# Designing an antibody Fv against the mitochondrial 10 kDa heat shock protein

The target is the amniote mitochondrial 10 kDa heat shock protein: MAGQAFRKFLPLFDRVLVERSAAETVTKGGIMLPEKSQGKVLQAKVVAVGSGSKGKGGEIQPVSVKVGDKVLLPEYGGTKVVLDDKDYFLFRDGDILGKYVD

The starting Fv, its heavy (HC) and light (LC) chains each numbered sequentially: VH: QVQLVQSGAEVKKPGSSVKVSCKASGGTFRLSTISWVRQAPGQGLEWMGGIIPIRGRANYAQKFQGRVTITADESTSTAYMELSSLRSEDTAVYYCARRSYFEEGGEVNIYGAKDIWGQGTTVTVSS VL: QSALTQPASVSASPGQSITISCTGTSSDVGDLYGASWYQQHPGKAPKLLIFDVDYRPSGVSHRFSGSKSGNTASLTISGLQAEDEADYYCASITNNGDKVFGTGTKVTVL

This is the structural model for those sequences.
């Protein structure tokens, strides 16, 4: 059953769950790529977000990203989370470098 | 053209604190990470923590949690690392390092990562 | 005990190729996500050679290449030159997000 997620995970507070890019084996034209690009660690897709964190005045500061965003990650950080035999990474919102916009 | 210039060497007594500065000369901290890495004499490299200056949140290696504070001031393009409760084994060269994937003009180039290190700051802790 | 183990030293003659290994010694670093390599000449700050396993930053010689297989990352220096004599460190990210450096390898050019 390709593509079916087996469970949901909802980050709490300012946490953001991301999926790092897997090594590409097929181009957008269907051509197989060499395995040398399998170490893509700096780019990820947001798959779940928390509701945000409390500010000093008790207001919720929402996370800066949303599900489906492509983000740039630092060369450190994140906690590995394994879900359905796939690796995901849990980041604090403030530990994400930025998001791509179209 | 961007250089990281660190504050000068320091001699400290056990139990005191040291604060090392790291200033970006000729540029800013645009969308970068600043890491602090130390190297004791004759030893390897040890990551202490890092910060994303525009986000303002620091992360610390577990070993240094509670003794290290990392901050950044965007207006002066300067990062700081403060290590408290110094001991003789904290004698080391302390480096700051900036990593950026952004070119001047704001273009993202993930494959052209710029990794710039300061000259290092020698901290000697002697009784 | 270091989480990333490297050989203490490697030597070869000019023009030869060498490979430096970096092995994760625990499950905490076993995937070597974001494996990177640094060169350090005596008295100098480290310089990034390779990041994200196999990418070279601009300005780094094509003689340097990186790879990964299992829990081992490798740096290859082809066409060894005298200026390659230095210490080399790998780095990776623990499961809790800490950056860690390998034990370091001294490369000697004979």

All structures and outcomes here are computed predictions, with no experiment behind them.

## HC threonine 33 to asparagine, LC aspartate 52 to tyrosine

With both replacements installed, the design is predicted to be far inferior to the starting Fv, our initial reference. HC Thr33, in CDR-H1, packs against target Pro74, Glu75, Tyr76 and Leu97 and hydrogen-bonds to Glu75, while LC Asp52 only grazes the target. The variant cannot be placed reliably. Losing the well-embedded threonine is a plausible cause, but the two effects are inseparable.

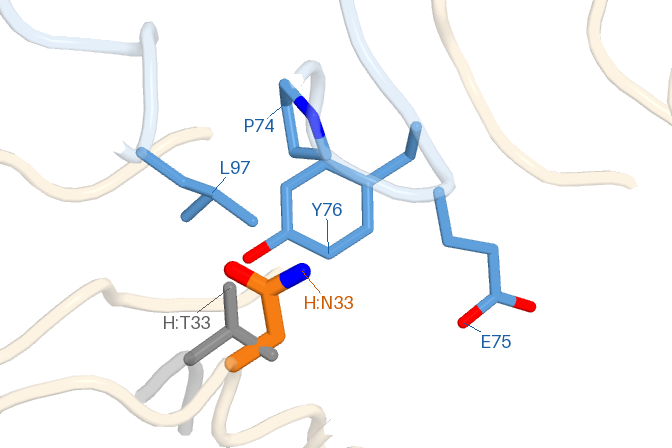
HC threonine 33 to asparagine near target Pro74, Glu75, Tyr76 and Leu97, with the old side chain gray, the new one orange and the target blue. Here and below, any dashes link polar atoms that lie close in one sampled model; only those that persist from model to model count as bonds in the text.

## LC glycine 34 to tyrosine

Modelled binding is about on par with the reference. This CDR-L1 glycine has no persistent contact, whereas tyrosine packs on target Arg20 and hydrogen-bonds to it. The added contact brings no clear benefit, so glycine stays.

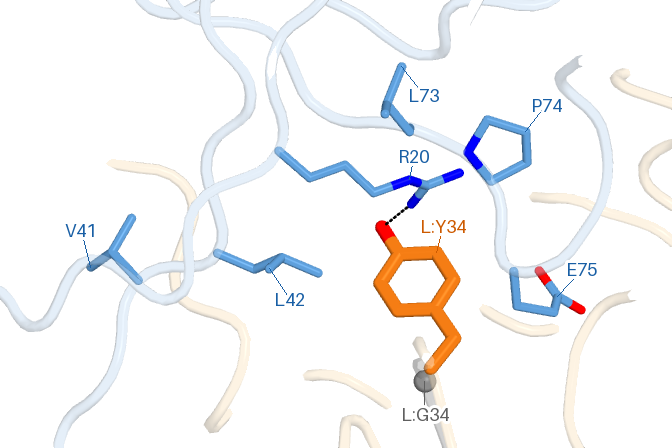
LC glycine 34 to tyrosine near target Arg20, Val41 and Glu75.

## LC aspartate 52 to tyrosine, LC threonine 94 to tyrosine

Predicted engagement of the target weakens. LC Tyr52, in CDR-L2, reaches target Val41, while position 94 makes no lasting contact as either residue. CDR-L1 gains contacts, but HC Ile110 and LC Phe51 both leave target Leu42, which may outweigh them.

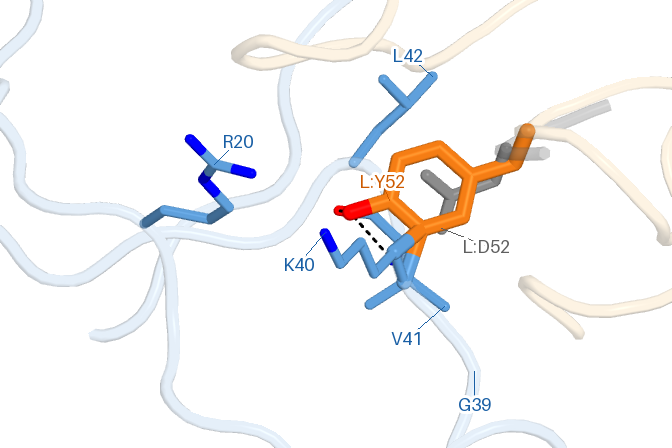
LC aspartate 52 to tyrosine beside target Lys40, Val41 and Leu42.

## LC aspartate 31 to asparagine

This replacement is expected to give a far poorer binder. LC Asp31, in CDR-L1, forms a salt bridge with target Lys80, though it also lies near target Asp87. The similarly sized but neutral asparagine holds no contact. I infer that attraction to the lysine is worth much more than relief from the neighboring negative charge.

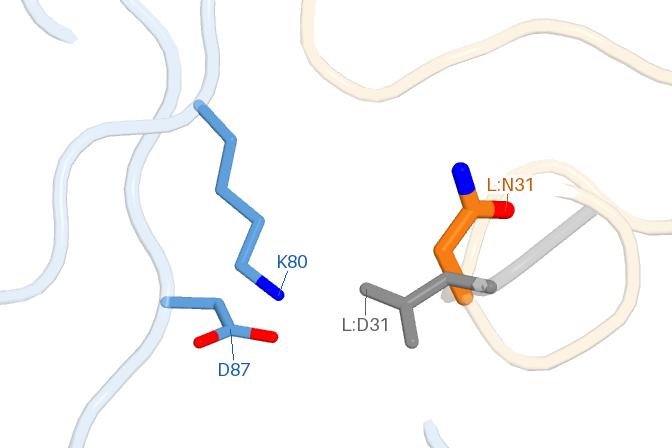
LC aspartate 31 to asparagine near target Lys80 and Asp87.

## LC glycine 97 to tyrosine

The variant is predicted to bind far more loosely than the reference. LC Gly97, in CDR-L3, makes main-chain hydrogen bonds with target Gly77 and Gly78; with tyrosine, no dependable pose emerges. Such a close backbone approach probably leaves no room for a ring.

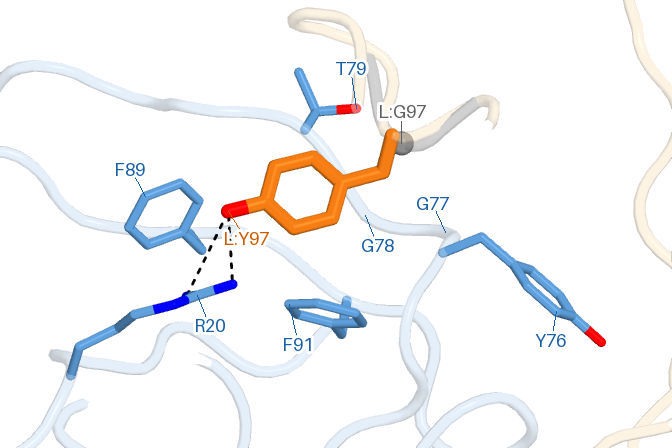
LC glycine 97 to tyrosine near target Tyr76, Gly77 and Gly78.

## HC valine 108 to proline, LC lysine 99 to arginine

Computed engagement strengthens, and this design becomes the reference. LC Lys99, in CDR-L3, only brushes target Glu75 and Tyr76, but arginine packs on Glu75 and hydrogen-bonds to its backbone, as HC Tyr101 now does too. In CDR-H3, HC Pro108 loses the valine's faint touch on target Tyr100. The arginine offers the visible explanation, although proline could help by stiffening its loop, and neither is tested alone.

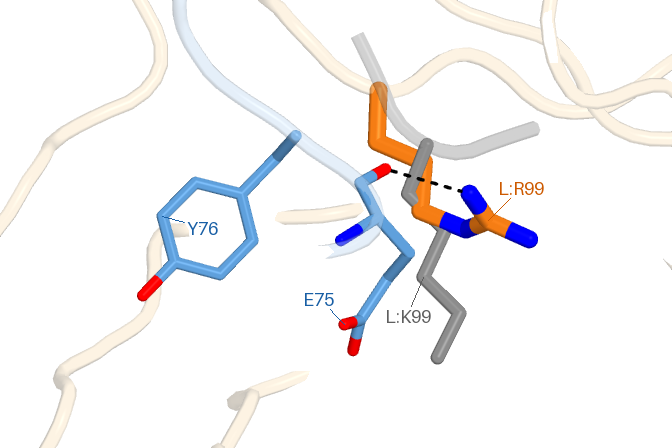
LC lysine 99 to arginine beside target Glu75 and Tyr76.

## LC isoleucine 93 to leucine

With leucine installed, the design is predicted to be a superior binder and takes over as the reference. This CDR-L3 residue keeps its packing on target Tyr76 but exchanges Glu75 for Val41, a better match for a hydrocarbon side chain.

The pose also shifts. HC Arg99 gains a salt bridge to target Glu75, HC Pro108 reaches target Tyr100, and LC CDRs 1 and 2 lie along the target's Gly39–Leu42 segment. Although HC Tyr101 gives up some contacts, moving one methyl branch appears to seat the whole Fv better.

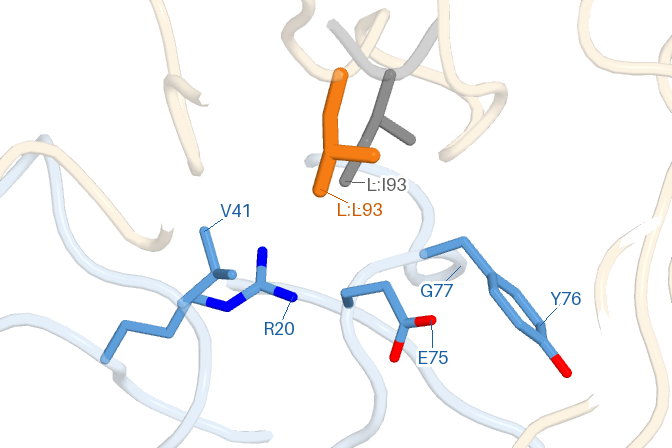
LC isoleucine 93 to leucine among target Val41, Glu75 and Tyr76.

## LC glycine 34 to leucine

Modelled binding is looser than the reference. LC Gly34 now makes a main-chain hydrogen bond with target Gly39; leucine instead packs on target Glu75. The pose moves, breaking the HC Arg99 salt bridge and pulling LC Tyr33 off target Gly39 and Val41. Tyrosine was tolerated here earlier, so the preference for glycine probably belongs to the newer pose.

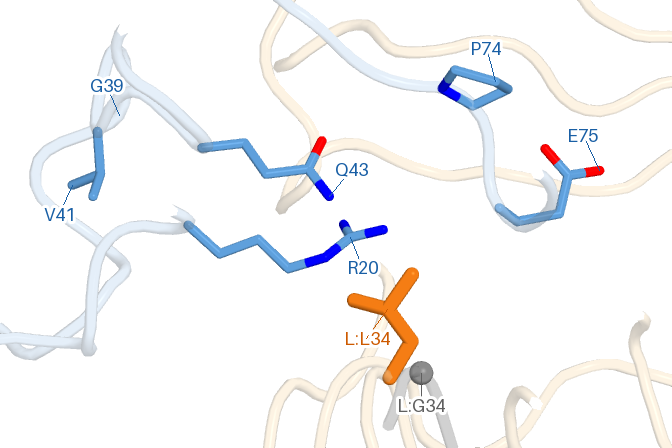
LC glycine 34 to leucine near target Gly39, Val41 and Glu75.

## HC arginine 57 to serine, HC isoleucine 110 to valine

Predicted engagement wanes. HC Arg57, in CDR-H2, forms a salt bridge with target Asp95 despite sitting near target Arg92. Serine hydrogen-bonds to both, removing the repulsion but also the ion pair. In CDR-H3, the shorter HC Val110 loses the isoleucine's packing on target Gln43 and Leu72. Either loss could be responsible.

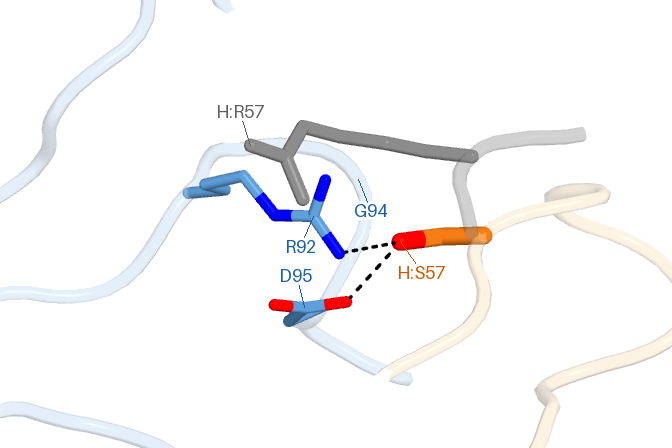
HC arginine 57 to serine beside target Arg92, Gly94 and Asp95.

## HC asparagine 59 to tyrosine, HC proline 108 to phenylalanine

Together these are expected to make an inferior binder. HC Tyr59, in CDR-H2, preserves the asparagine's contacts with target Tyr76 and Asp95 and adds Gly77, while HC Phe108 adds target Leu72. However, HC Arg55 loses its salt bridge and hydrogen bond to target Asp93. The extra aromatic packing seems to cost a more valuable polar anchor.

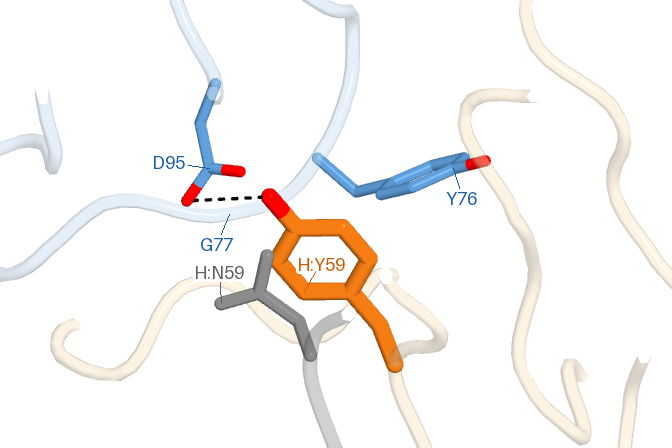
HC asparagine 59 to tyrosine near target Tyr76, Gly77 and Asp95.

## HC arginine 99 to methionine, HC isoleucine 110 to valine

The computed affinity falls far below the reference. Methionine in CDR-H3 still packs on target Glu75 but cannot pair with its charge, and HC Val110 only skims the surface. The pose shifts, and LC Tyr33 and Gly34 lose target Gly39. The drop exceeds that of the other valine design, which points to the arginine without isolating it.

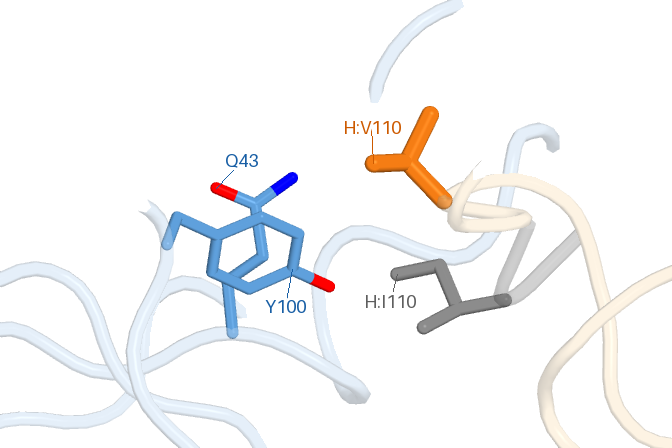
HC isoleucine 110 to valine near target Gln43 and Tyr100, with the old binder superposed on the new pose.

## HC arginine 57 to tyrosine, HC asparagine 59 to glycine

Engagement is predicted to decline. HC Tyr57 merely packs on target Gly94, and HC Gly59 makes no stable contact. Both the salt bridge and the hydrogen bond to target Asp95 disappear, suggesting that this carboxylate needs polar partners.

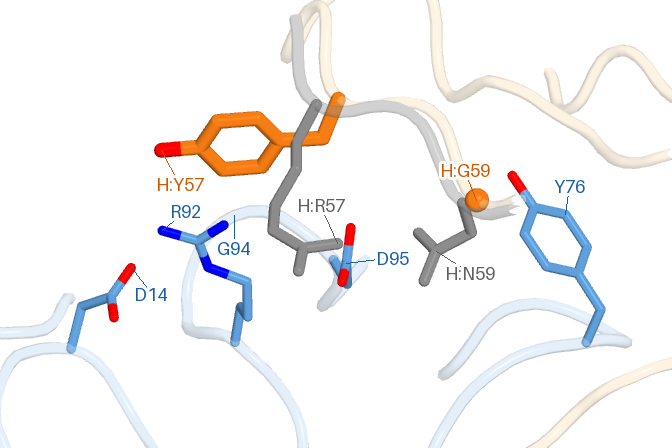
HC arginine 57 to tyrosine and asparagine 59 to glycine near target Tyr76, Arg92, Gly94 and Asp95.

## HC proline 108 to valine, LC tyrosine 33 to serine

With this pair installed, the model gives a poorer binder. HC Val108 retains the packing on target Tyr100. LC Tyr33, in CDR-L1, covers target Gly39, Val41 and Phe89 and hydrogen-bonds to Asp87, a span serine cannot match, and the LC Asp31 salt bridge goes too. The missing ring is the likelier cause.

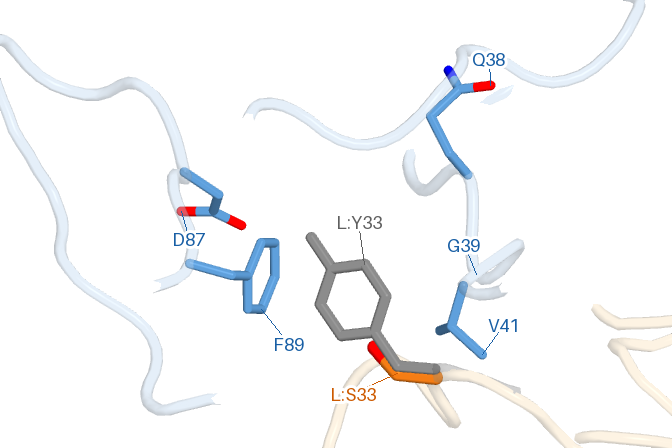
LC tyrosine 33 to serine near target Gly39, Val41, Asp87 and Phe89.

## LC aspartate 52 to methionine

The variant is expected to bind much more loosely than the reference. LC Asp52 now packs on target Lys40 and Leu42 and hydrogen-bonds to the Val41 backbone. Methionine packs on Val41 and Leu42 but loses that bond, and the HC Arg99 salt bridge also breaks. Both designs with tyrosine here fared poorly as well, consistent with a preference for a short, polar residue.

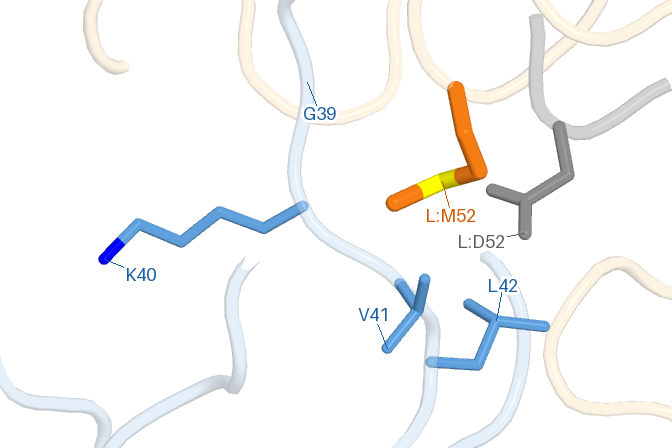
LC aspartate 52 to methionine beside target Lys40, Val41 and Leu42.

## LC valine 53 to threonine

Modelled engagement diminishes. LC Val53, in CDR-L2, packs on target Gly39. Threonine, with a hydroxyl in place of a methyl, loses that contact, and HC Pro108 leaves target Tyr100. This small patch seems to prefer a nonpolar partner, though the contacts do not explain the HC change.

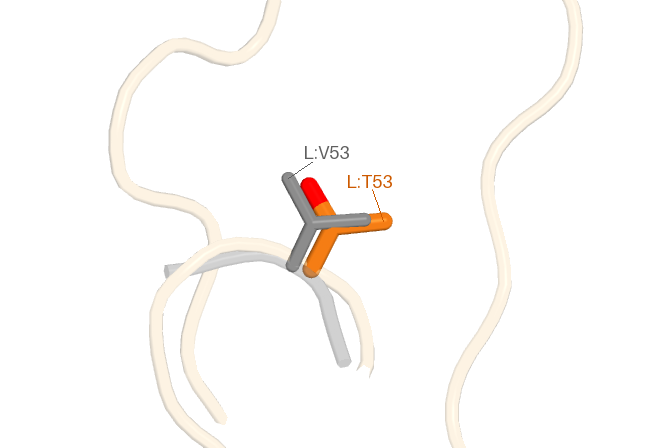
LC valine 53 to threonine, with the old binder superposed on the new pose.

## What this target wants

The best design carries HC valine 108 to proline, LC lysine 99 to arginine and LC isoleucine 93 to leucine. It has a confidently modelled interface and is predicted to bind far better than the starting Fv.

Its sequence is: VH: QVQLVQSGAEVKKPGSSVKVSCKASGGTFRLSTISWVRQAPGQGLEWMGGIIPIRGRANYAQKFQGRVTITADESTSTAYMELSSLRSEDTAVYYCARRSYFEEGGEPNIYGAKDIWGQGTTVTVSS VL: QSALTQPASVSASPGQSITISCTGTSSDVGDLYGASWYQQHPGKAPKLLIFDVDYRPSGVSHRFSGSKSGNTASLTISGLQAEDEADYYCASLTNNGDRVFGTGTKVTVL

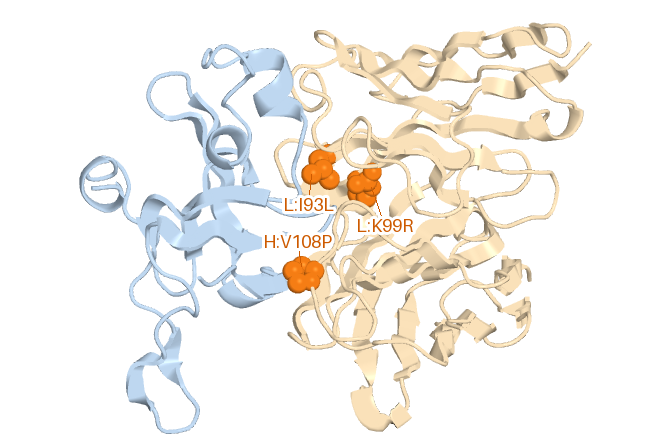
The final complex, with the target pale blue, the binder pale orange and side chains that differ from the start as orange spheres.

The predictions favor surrounding target Glu75 and Tyr76 with HC Thr33, arginine at position 99 of both chains, and LC Leu93, which also reaches target Val41. They favor complementary charge elsewhere: LC Asp31 against target Lys80, and HC Arg55 and Arg57 against target Asp93 and Asp95, supported by HC Asn59.

Close backbone approaches suit glycine at LC 97 and, in the final pose, LC 34. The target's Gly39–Gln43 stretch is best met by an aromatic LC Tyr33, a short polar LC Asp52, and nonpolar LC Val53 and HC Ile110. The models argue against neutralizing salt bridges, shortening side chains that pack well, and adding bulk that gains local contacts at the expense of established ones.